The surface that this nanobody covered was mostly helical, with a strip of hydrophobic leucine, isoleucine and methionine side chains running beside several acidic residues and an adjoining loop. It belonged to a carrier domain-containing protein from an unclassified Azospirillum, and the sequence used may be just one domain of that protein.

Target sequence: MIVTQLVATVLKVEPSSVTSETSMKTTPEWDSLRHMELILAIEDRFGLILDGDEIACMTTVGSIHDVLRLKGVMQ

Starting nanobody (VHH): QVQLQESGGGLVQAGGSLRLSCAASGTISDMRFLGWYRQAPGKERELVAGILNRVIIAYADSVKSRFTISRDNAKNTVYLQMNSLKPEDTAVYYCAARERGIRGGMYWGQGTQVTVSS

The predicted pose of the binder on its target:
Amino acid sequence: MIVTQLVATVLKVEPSSVTSETSMKTTPEWDSLRHMELILAIEDRFGLILDGDEIACMTTVGSIHDVLRLKGVMQ
Amino acid sequence: QVQLQESGGGLVQAGGSLRLSCAASGTISDMRFLGWYRQAPGKERELVAGILNRVIIAYADSVKSRFTISRDNAKNTVYLQMNSLKPEDTAVYYCAARERGIRGGMYWGQGTQVTVSS
Repeated sequence: MIVTQLVATVLKVEPSSVTSETSMKTTPEWDSLRHMELILAIEDRFGLILDGDEIACMTTVGSIHDVLRLKGVMQ
Repeated sequence: QVQLQESGGGLVQAGGSLRLSCAASGTISDMRFLGWYRQAPGKERELVAGILNRVIIAYADSVKSRFTISRDNAKNTVYLQMNSLKPEDTAVYYCAARERGIRGGMYWGQGTQVTVSS
């Protein structure tokens, strides 16, 4: 899953440890700086411009999928 | 295309302060992302402070409360105020910017050396 790979790469964690419930709140590696890096990586990979409301919602792998799905770049 | 040039680096004693400047050849008020990265010898380049979408500001935990990123849109300049410097902050500091829109990659400056002596 491409989102799982992006998250694992930016956070520098094992891909197998990343699930849809992986969240910014419960993952120490996922701080605000890494969140900013993750947003940039997602924008680059999917060719997107995310707004502040979308960024604020993208605090779990599941919610990242939801935003990407709503923007039409993911099933 | 935008050219970025850093200045303000140098040698400073621990506990001291430096202010880095990054002059841009174009308008920075429209930039998607403005940031400062650093690279210490033998380490990967790391983001230390960034401004996303003009208003979202984040800092690395190691510099939080000591460093402040800011910008002056009239002068097309980004700043990094560095206070309470530690030897661990020794690195080459790079300014980076990404334009608004769907273009890959970032513009990078050439870097400025910051050396903090004990």

All structures and outcomes here came from computer prediction, and none was measured in an assay. Residues are numbered sequentially along each chain, without an antibody numbering scheme.

In the starting model, the target's L33, M36, I39, L40 and I55 met the binder's F33 in CDR1, L47 in the framework, and L52, I56 and A58 in CDR2. The binder's R32 formed a salt bridge with the target's E43, while CDR3 reached the target's L40 and the loop around G47 and I49. Each variant carried one replacement in the binder and was compared with the baseline, meaning the best design up to that point.

The G101V variant's predicted engagement with the target intensified greatly. Position 101 lies in CDR3, and the valine only grazed the target's I49, just as the glycine had. The gains came from other binder residues: R32 now packed against I49, and R103 lay against the target's D44 and hydrogen bonded to its backbone. Glycine leaves a loop very flexible, whereas a branched valine restricts it, so the replacement may have held CDR3 in a shape that suited its neighbors. G101V entered the baseline.

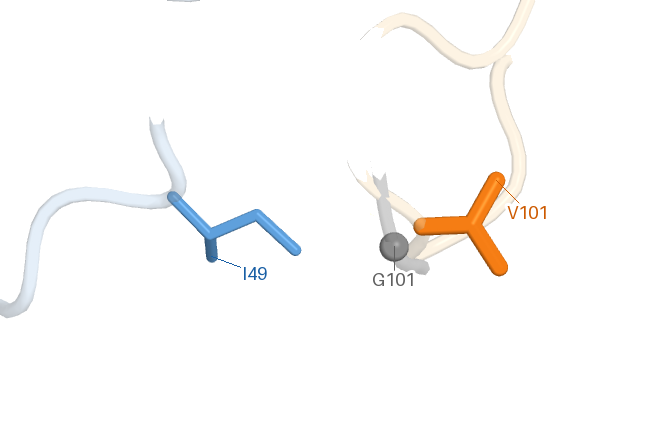
G101V beside the target's I49, with the old side chain in gray, the new one in orange and target residues in blue. In every panel, a dashed line is a polar contact in that particular model; only those that persist from model to model count as bonds in the text.

When R98L was modeled, the complex was strongly destabilized. The arginine, also in CDR3, had rested against the target's L40 and hydrogen bonded to its backbone. Leucine cannot make that bond with its side chain, and it hardly reached L40. The binder's L52 lost L40 too, and R103 lost its packing on the target's D44 and a hydrogen bond to the backbone of R45. A hydrophobic residue might seem a natural partner for L40, but this position probably needed a long side chain with a polar tip. The baseline stayed as it was.

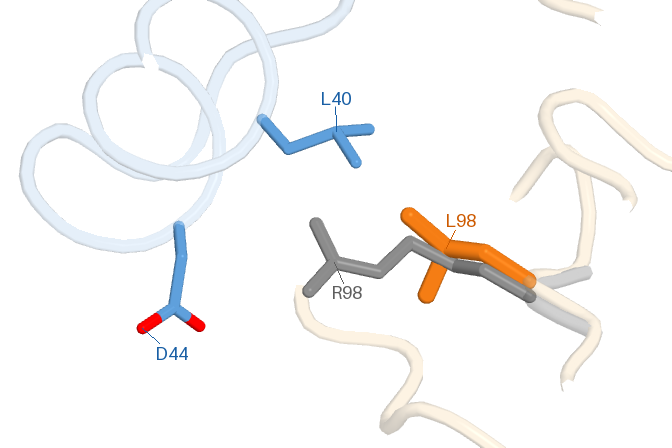
R98L with the target's L40 and D44.

The predicted effect of R98K on binding was an improvement. Lysine also gave up the arginine's contacts with the target's L40, but it formed a salt bridge with the target's D44. Unlike leucine, it kept both length and positive charge, and pairing that charge with an acidic side chain apparently outweighed the lost backbone bond. R98K was carried forward alongside G101V.

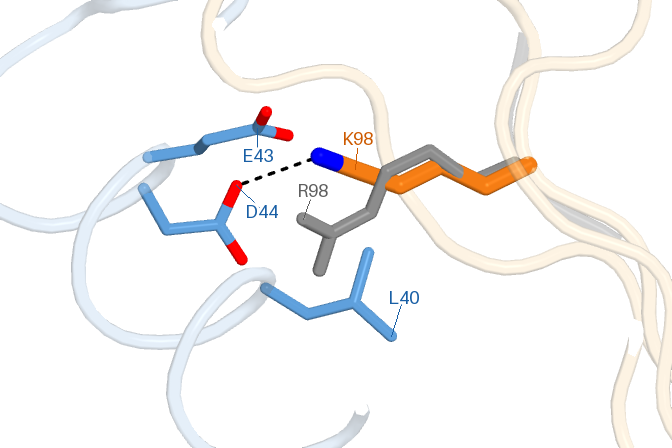
R98K with the target's L40, E43 and D44.

G50T was a probable impairment in the model. The CDR2 glycine had been in only faint contact with the target's M36. Threonine packed against that methionine, and so did the binder's I56, but the binder's F33 lost its hold on it. The space left by the glycine may have been what allowed M36 to sit against the phenylalanine ring, in which case the new contacts displaced a more useful one. The glycine was kept.

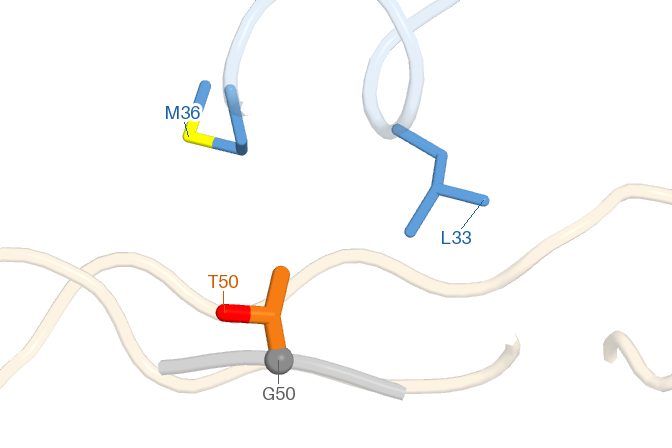
G50T with the target's L33 and M36.

The F33Y variant's engagement with the target was predicted to fade. Tyrosine packed on the target's M36 and L40, as the CDR1 phenylalanine had, but the binder's L52 lost contact with L40. The only chemical difference is a hydroxyl group, which adds length and polarity to the ring. It may have been hard to accommodate among these hydrophobic side chains, and the baseline retained F33.

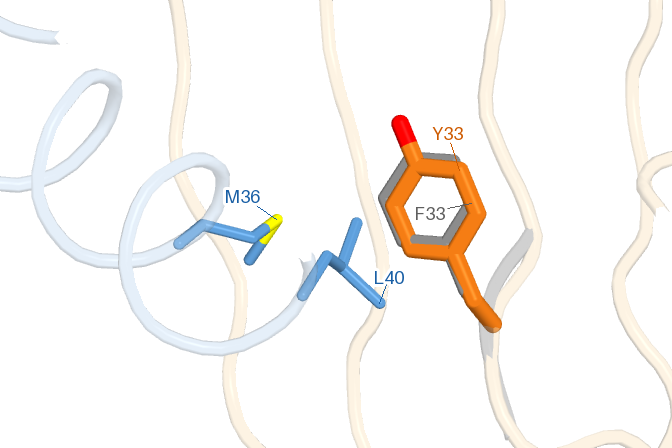
F33Y with the target's M36 and L40.

Modeling L52M destabilized the complex. At this CDR2 position, methionine reached the same target residues as leucine: M36, I39 and L40. Nearby, however, the binder's I56 came away from the target's I55. Both side chains are hydrophobic, so shape is the likelier explanation, with the branched leucine perhaps fitting more snugly than the longer, more flexible methionine. The replacement was dropped.

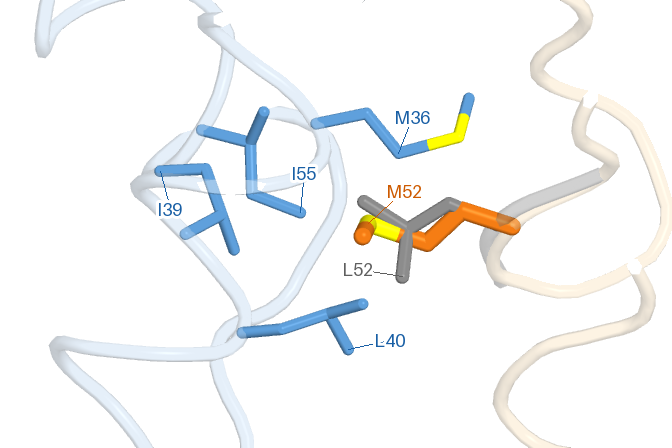
L52M with the target's M36, I39, L40 and I55.

Judged against the baseline, G50P reduced predicted binding. The contacts changed just as they had with threonine: the new residue and the binder's I56 packed against the target's M36, while the binder's F33 let go of it. Proline also constrains the backbone, but two such different residues producing the same exchange suggested that added bulk was the shared problem. Position 50 remained glycine.

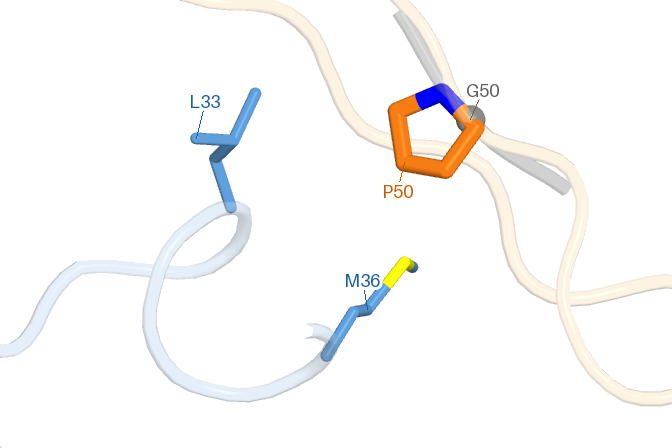
G50P with the target's L33 and M36.

F33I came out of the model as a probable impairment, and a large one. Isoleucine kept the contact with the target's M36 but no longer packed on L40. The binder's L52 also lost L40, and its R103 lost the target's G47. Being hydrophobic was evidently not enough here. The broad phenylalanine ring had spanned M36 and L40, which a shorter, branched side chain seemed unable to do. The baseline was unchanged.

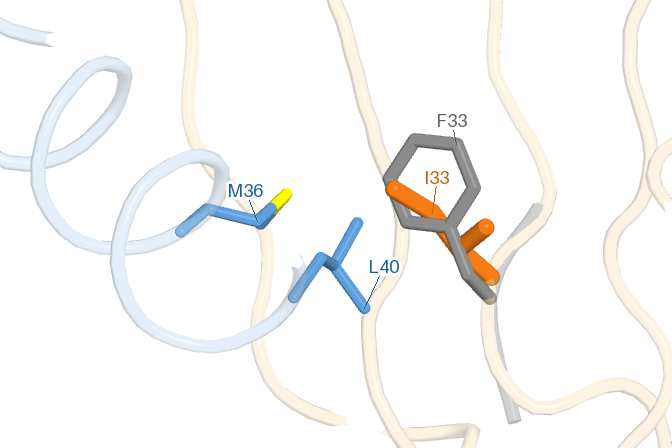
F33I with the target's M36 and L40.

With V101Y, engagement with the target likely faded, according to the model. Despite its size, tyrosine made no more than the valine's glancing contact with the target's I49, and the binder's R32 and I102 both stopped packing on that residue. Taken with the glycine result, this suggested that position 101 acted mainly through its neighbors, and that a compact, branched residue arranged them better than a very small or a very large one. Valine stayed.

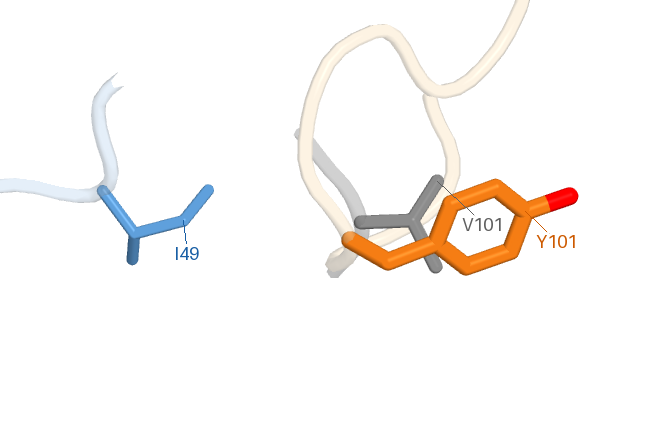
V101Y with the target's I49.

When I57F was modeled, the complex was essentially unaffected. Isoleucine and phenylalanine at this CDR2 position both just brushed the target's M36. The larger ring found no new partner, probably because the position contributed little to the contact surface. With no clear gain, the baseline kept I57.

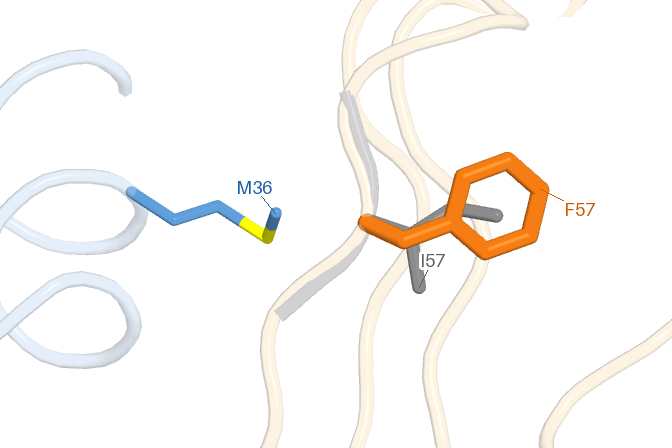
I57F with the target's M36.

The computed effect of R100N on binding was an improvement. Neither the CDR3 arginine nor the asparagine did more than skim the target's I49. Elsewhere, the binder's K98 gained packing on the target's L40, while its I102 lost packing on I49. Removing a long, charged side chain that had no acidic partner may have let the loop settle differently, although the contacts do not clearly explain the gain. R100N joined G101V and R98K in the baseline.

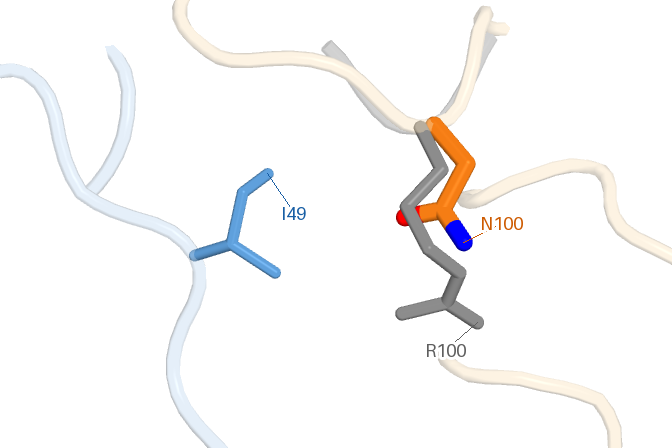
R100N with the target's I49.

I56F was a probable wash for predicted binding. The CDR2 isoleucine had packed against the target's I55, whereas phenylalanine gave up that contact and only lightly touched M36. That the loss cost so little suggested the I55 contact was not essential, and that it may not have been the whole reason for the L52M result. I56 was retained.

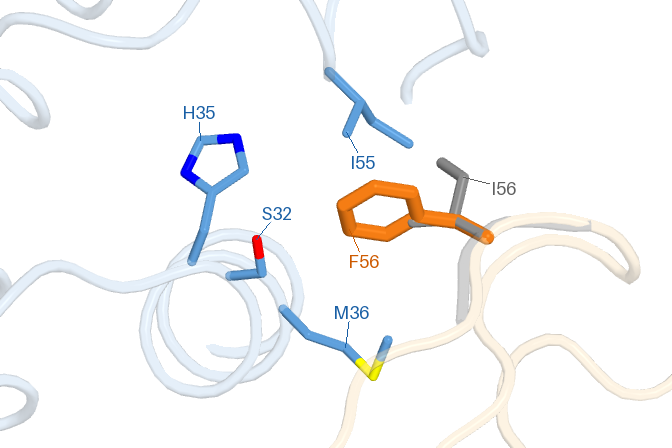
I56F with the target's S32, H35, M36 and I55.

The F33R variant's modeled engagement with the target weakened. Arginine still lay against the target's M36 and L40, so the contacts alone did not account for the decline. A plausible reason is that it put a charged, flexible side chain on a hydrophobic patch. Together with tyrosine and isoleucine, it pointed to a preference for a large, flat, wholly nonpolar group, and F33 stayed in the baseline.

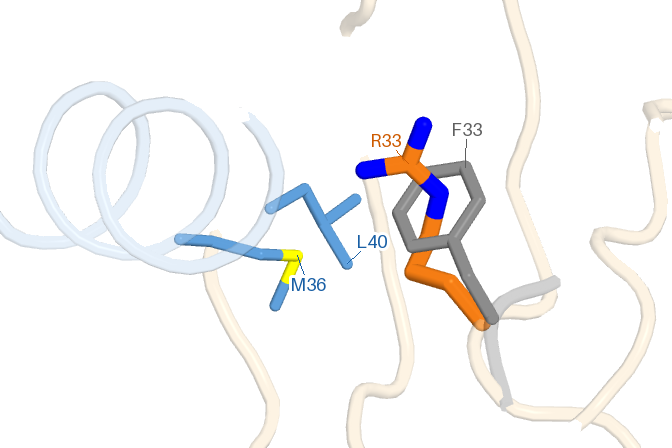
F33R with the target's M36 and L40.

In the model of R32L, the complex was severely destabilized. This CDR1 arginine had formed a salt bridge with the target's E43, packed on I49 and hydrogen bonded to the backbone of L50. Leucine was left with only marginal contact to E43 and I49, and the binder's K98 lost its packing on the target's L40. The binder's N53 picked up a hydrogen bond to the L50 backbone and its I102 regained I49, but these did not make up the difference. Arginine's combination of charge, reach and hydrogen bond donors appeared to suit this junction of helix and loop, and it was kept.

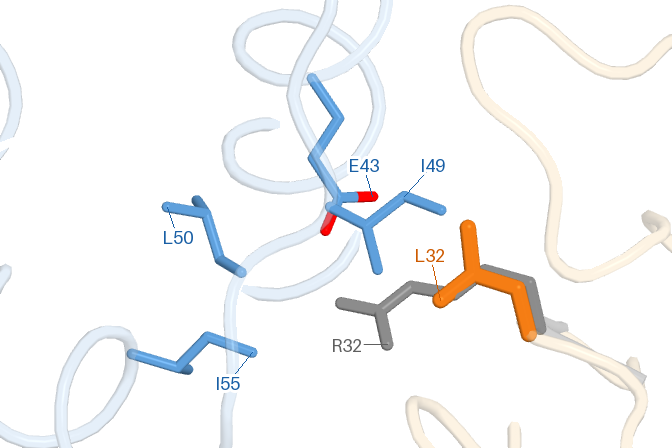
R32L with the target's E43, I49, L50 and I55.

Against the baseline, the predicted effect of I51L was neutral. Both residues at this CDR2 position made only slight contact with the target's M36. Moving the branch point of a hydrophobic side chain changed little that the target could sense, and the replacement was not adopted.

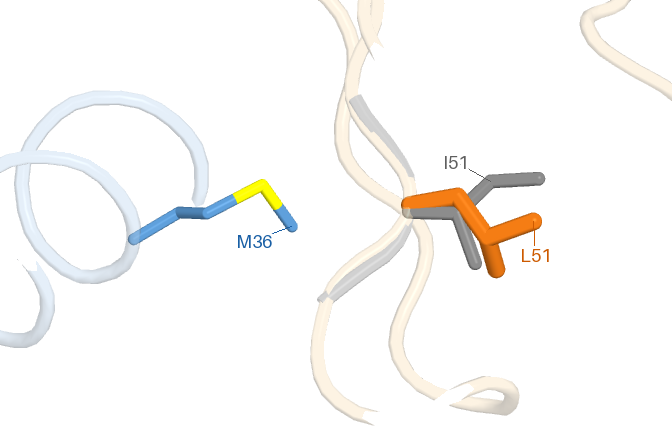
I51L with the target's M36.

I51V was a probable wash in the model as well. Valine is one carbon smaller than isoleucine, yet it kept the same faint contact with the target's M36. Position 51 seemed tolerant of conservative hydrophobic replacements without gaining from them, so the isoleucine remained.

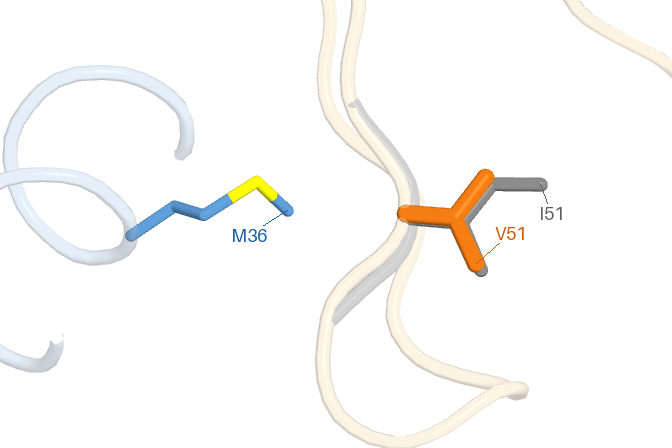
I51V with the target's M36.

The L52P variant's engagement was predicted to decline. Proline held on to the target's M36 but lost I39 and L40, and the nanobody shifted on the target. In the new position, the binder's L47 made a backbone hydrogen bond to the target's R34, and its Y59 packed on S32 and hydrogen bonded to H35. Meanwhile, the binder's R32 lost its bond to the target's L50 backbone, and A58 lost the target's S32 and L33. Proline's short, rigid ring probably could not fill the space that leucine had occupied, which again suggested that shape mattered here. The baseline kept L52.

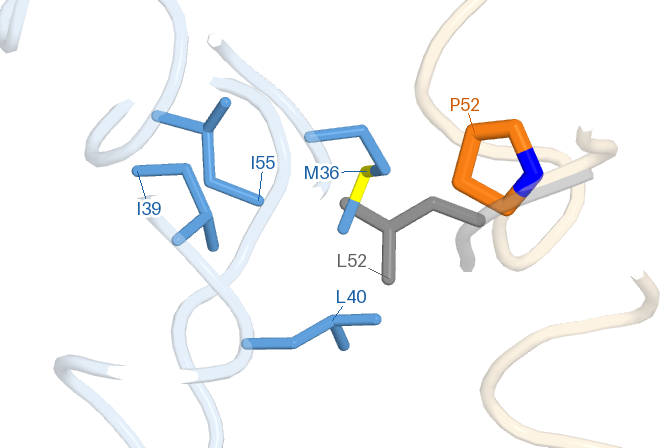
L52P with the target's M36, I39, L40 and I55.

When I102V was modeled, the complex was left much as before. Valine packed against the target's G47 just as the CDR3 isoleucine had. Glycine has no side chain, so this was a contact with the target's backbone, and the smaller residue was apparently enough to cover it. The baseline did not change.

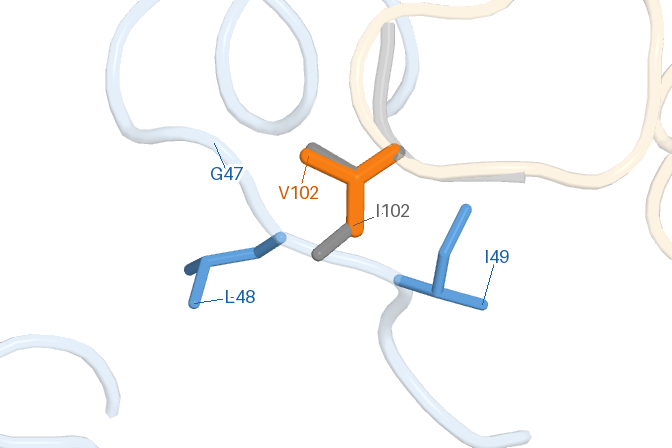
I102V with the target's G47, L48 and I49.

The effect of A58L on predicted binding was a large reduction. The CDR2 alanine had sat against the target's S32 and L33. Leucine kept S32 but exchanged L33 for M36. That exchange alone hardly explains so large a drop, but alanine's methyl group may have been all that fit where the binder came close to the helix. A58 was retained.

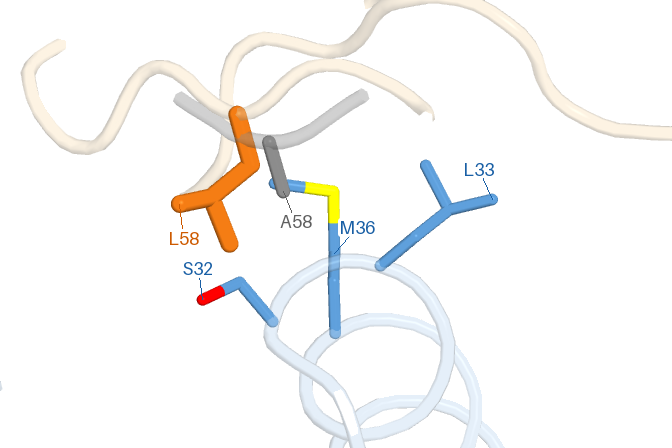
A58L with the target's S32, L33 and M36.

The best design overall carried R98K, R100N and G101V, all in CDR3. Its predicted binding was far better than that of the starting nanobody, and its interface was modeled with confidence.

Final nanobody: QVQLQESGGGLVQAGGSLRLSCAASGTISDMRFLGWYRQAPGKERELVAGILNRVIIAYADSVKSRFTISRDNAKNTVYLQMNSLKPEDTAVYYCAAKENVIRGGMYWGQGTQVTVSS

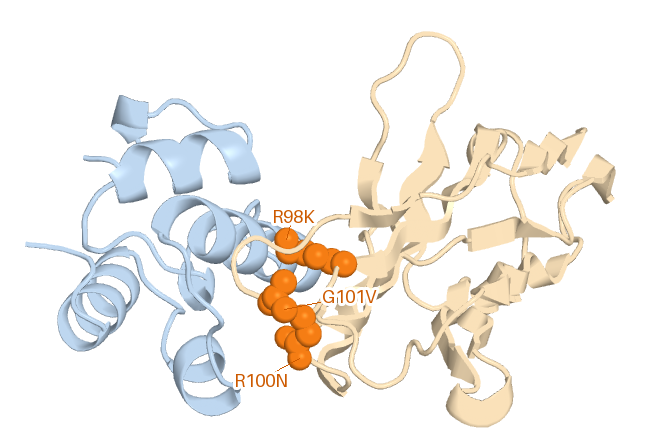
The whole final complex, with the target in pale blue, the binder in pale orange and the side chains that differ from the start as orange spheres.

For this target, the predictions favored a closely fitted hydrophobic center. That meant a nonpolar aromatic ring at binder position 33 across the target's M36 and L40, and a leucine at 52 against M36, I39 and L40. Around these, the models preferred small residues, with glycine at 50 and alanine at 58. The binder's L47 also covered the target's L33 and E37, though it was never varied.

Along the acidic edge, the predictions favored long, positive side chains with a partner in reach: arginine at binder position 32 for the target's E43 and the L50 backbone, and lysine at 98 for D44. The binder's R103, also never varied, added hydrogen bonds to the backbone of the target's D44 and R45. Within CDR3, asparagine at 100 and valine at 101 were preferred even though they scarcely met the target, probably because of how they set up the loop. Positions 51, 56, 57 and 102 accepted the hydrophobic alternatives tried, without benefit.

The changes to avoid, by these predictions, were swapping the positive charge at binder position 32 or 98 for leucine, making 33 smaller or more polar, reshaping 52, adding bulk at 50 or 58, and putting a large ring at 101.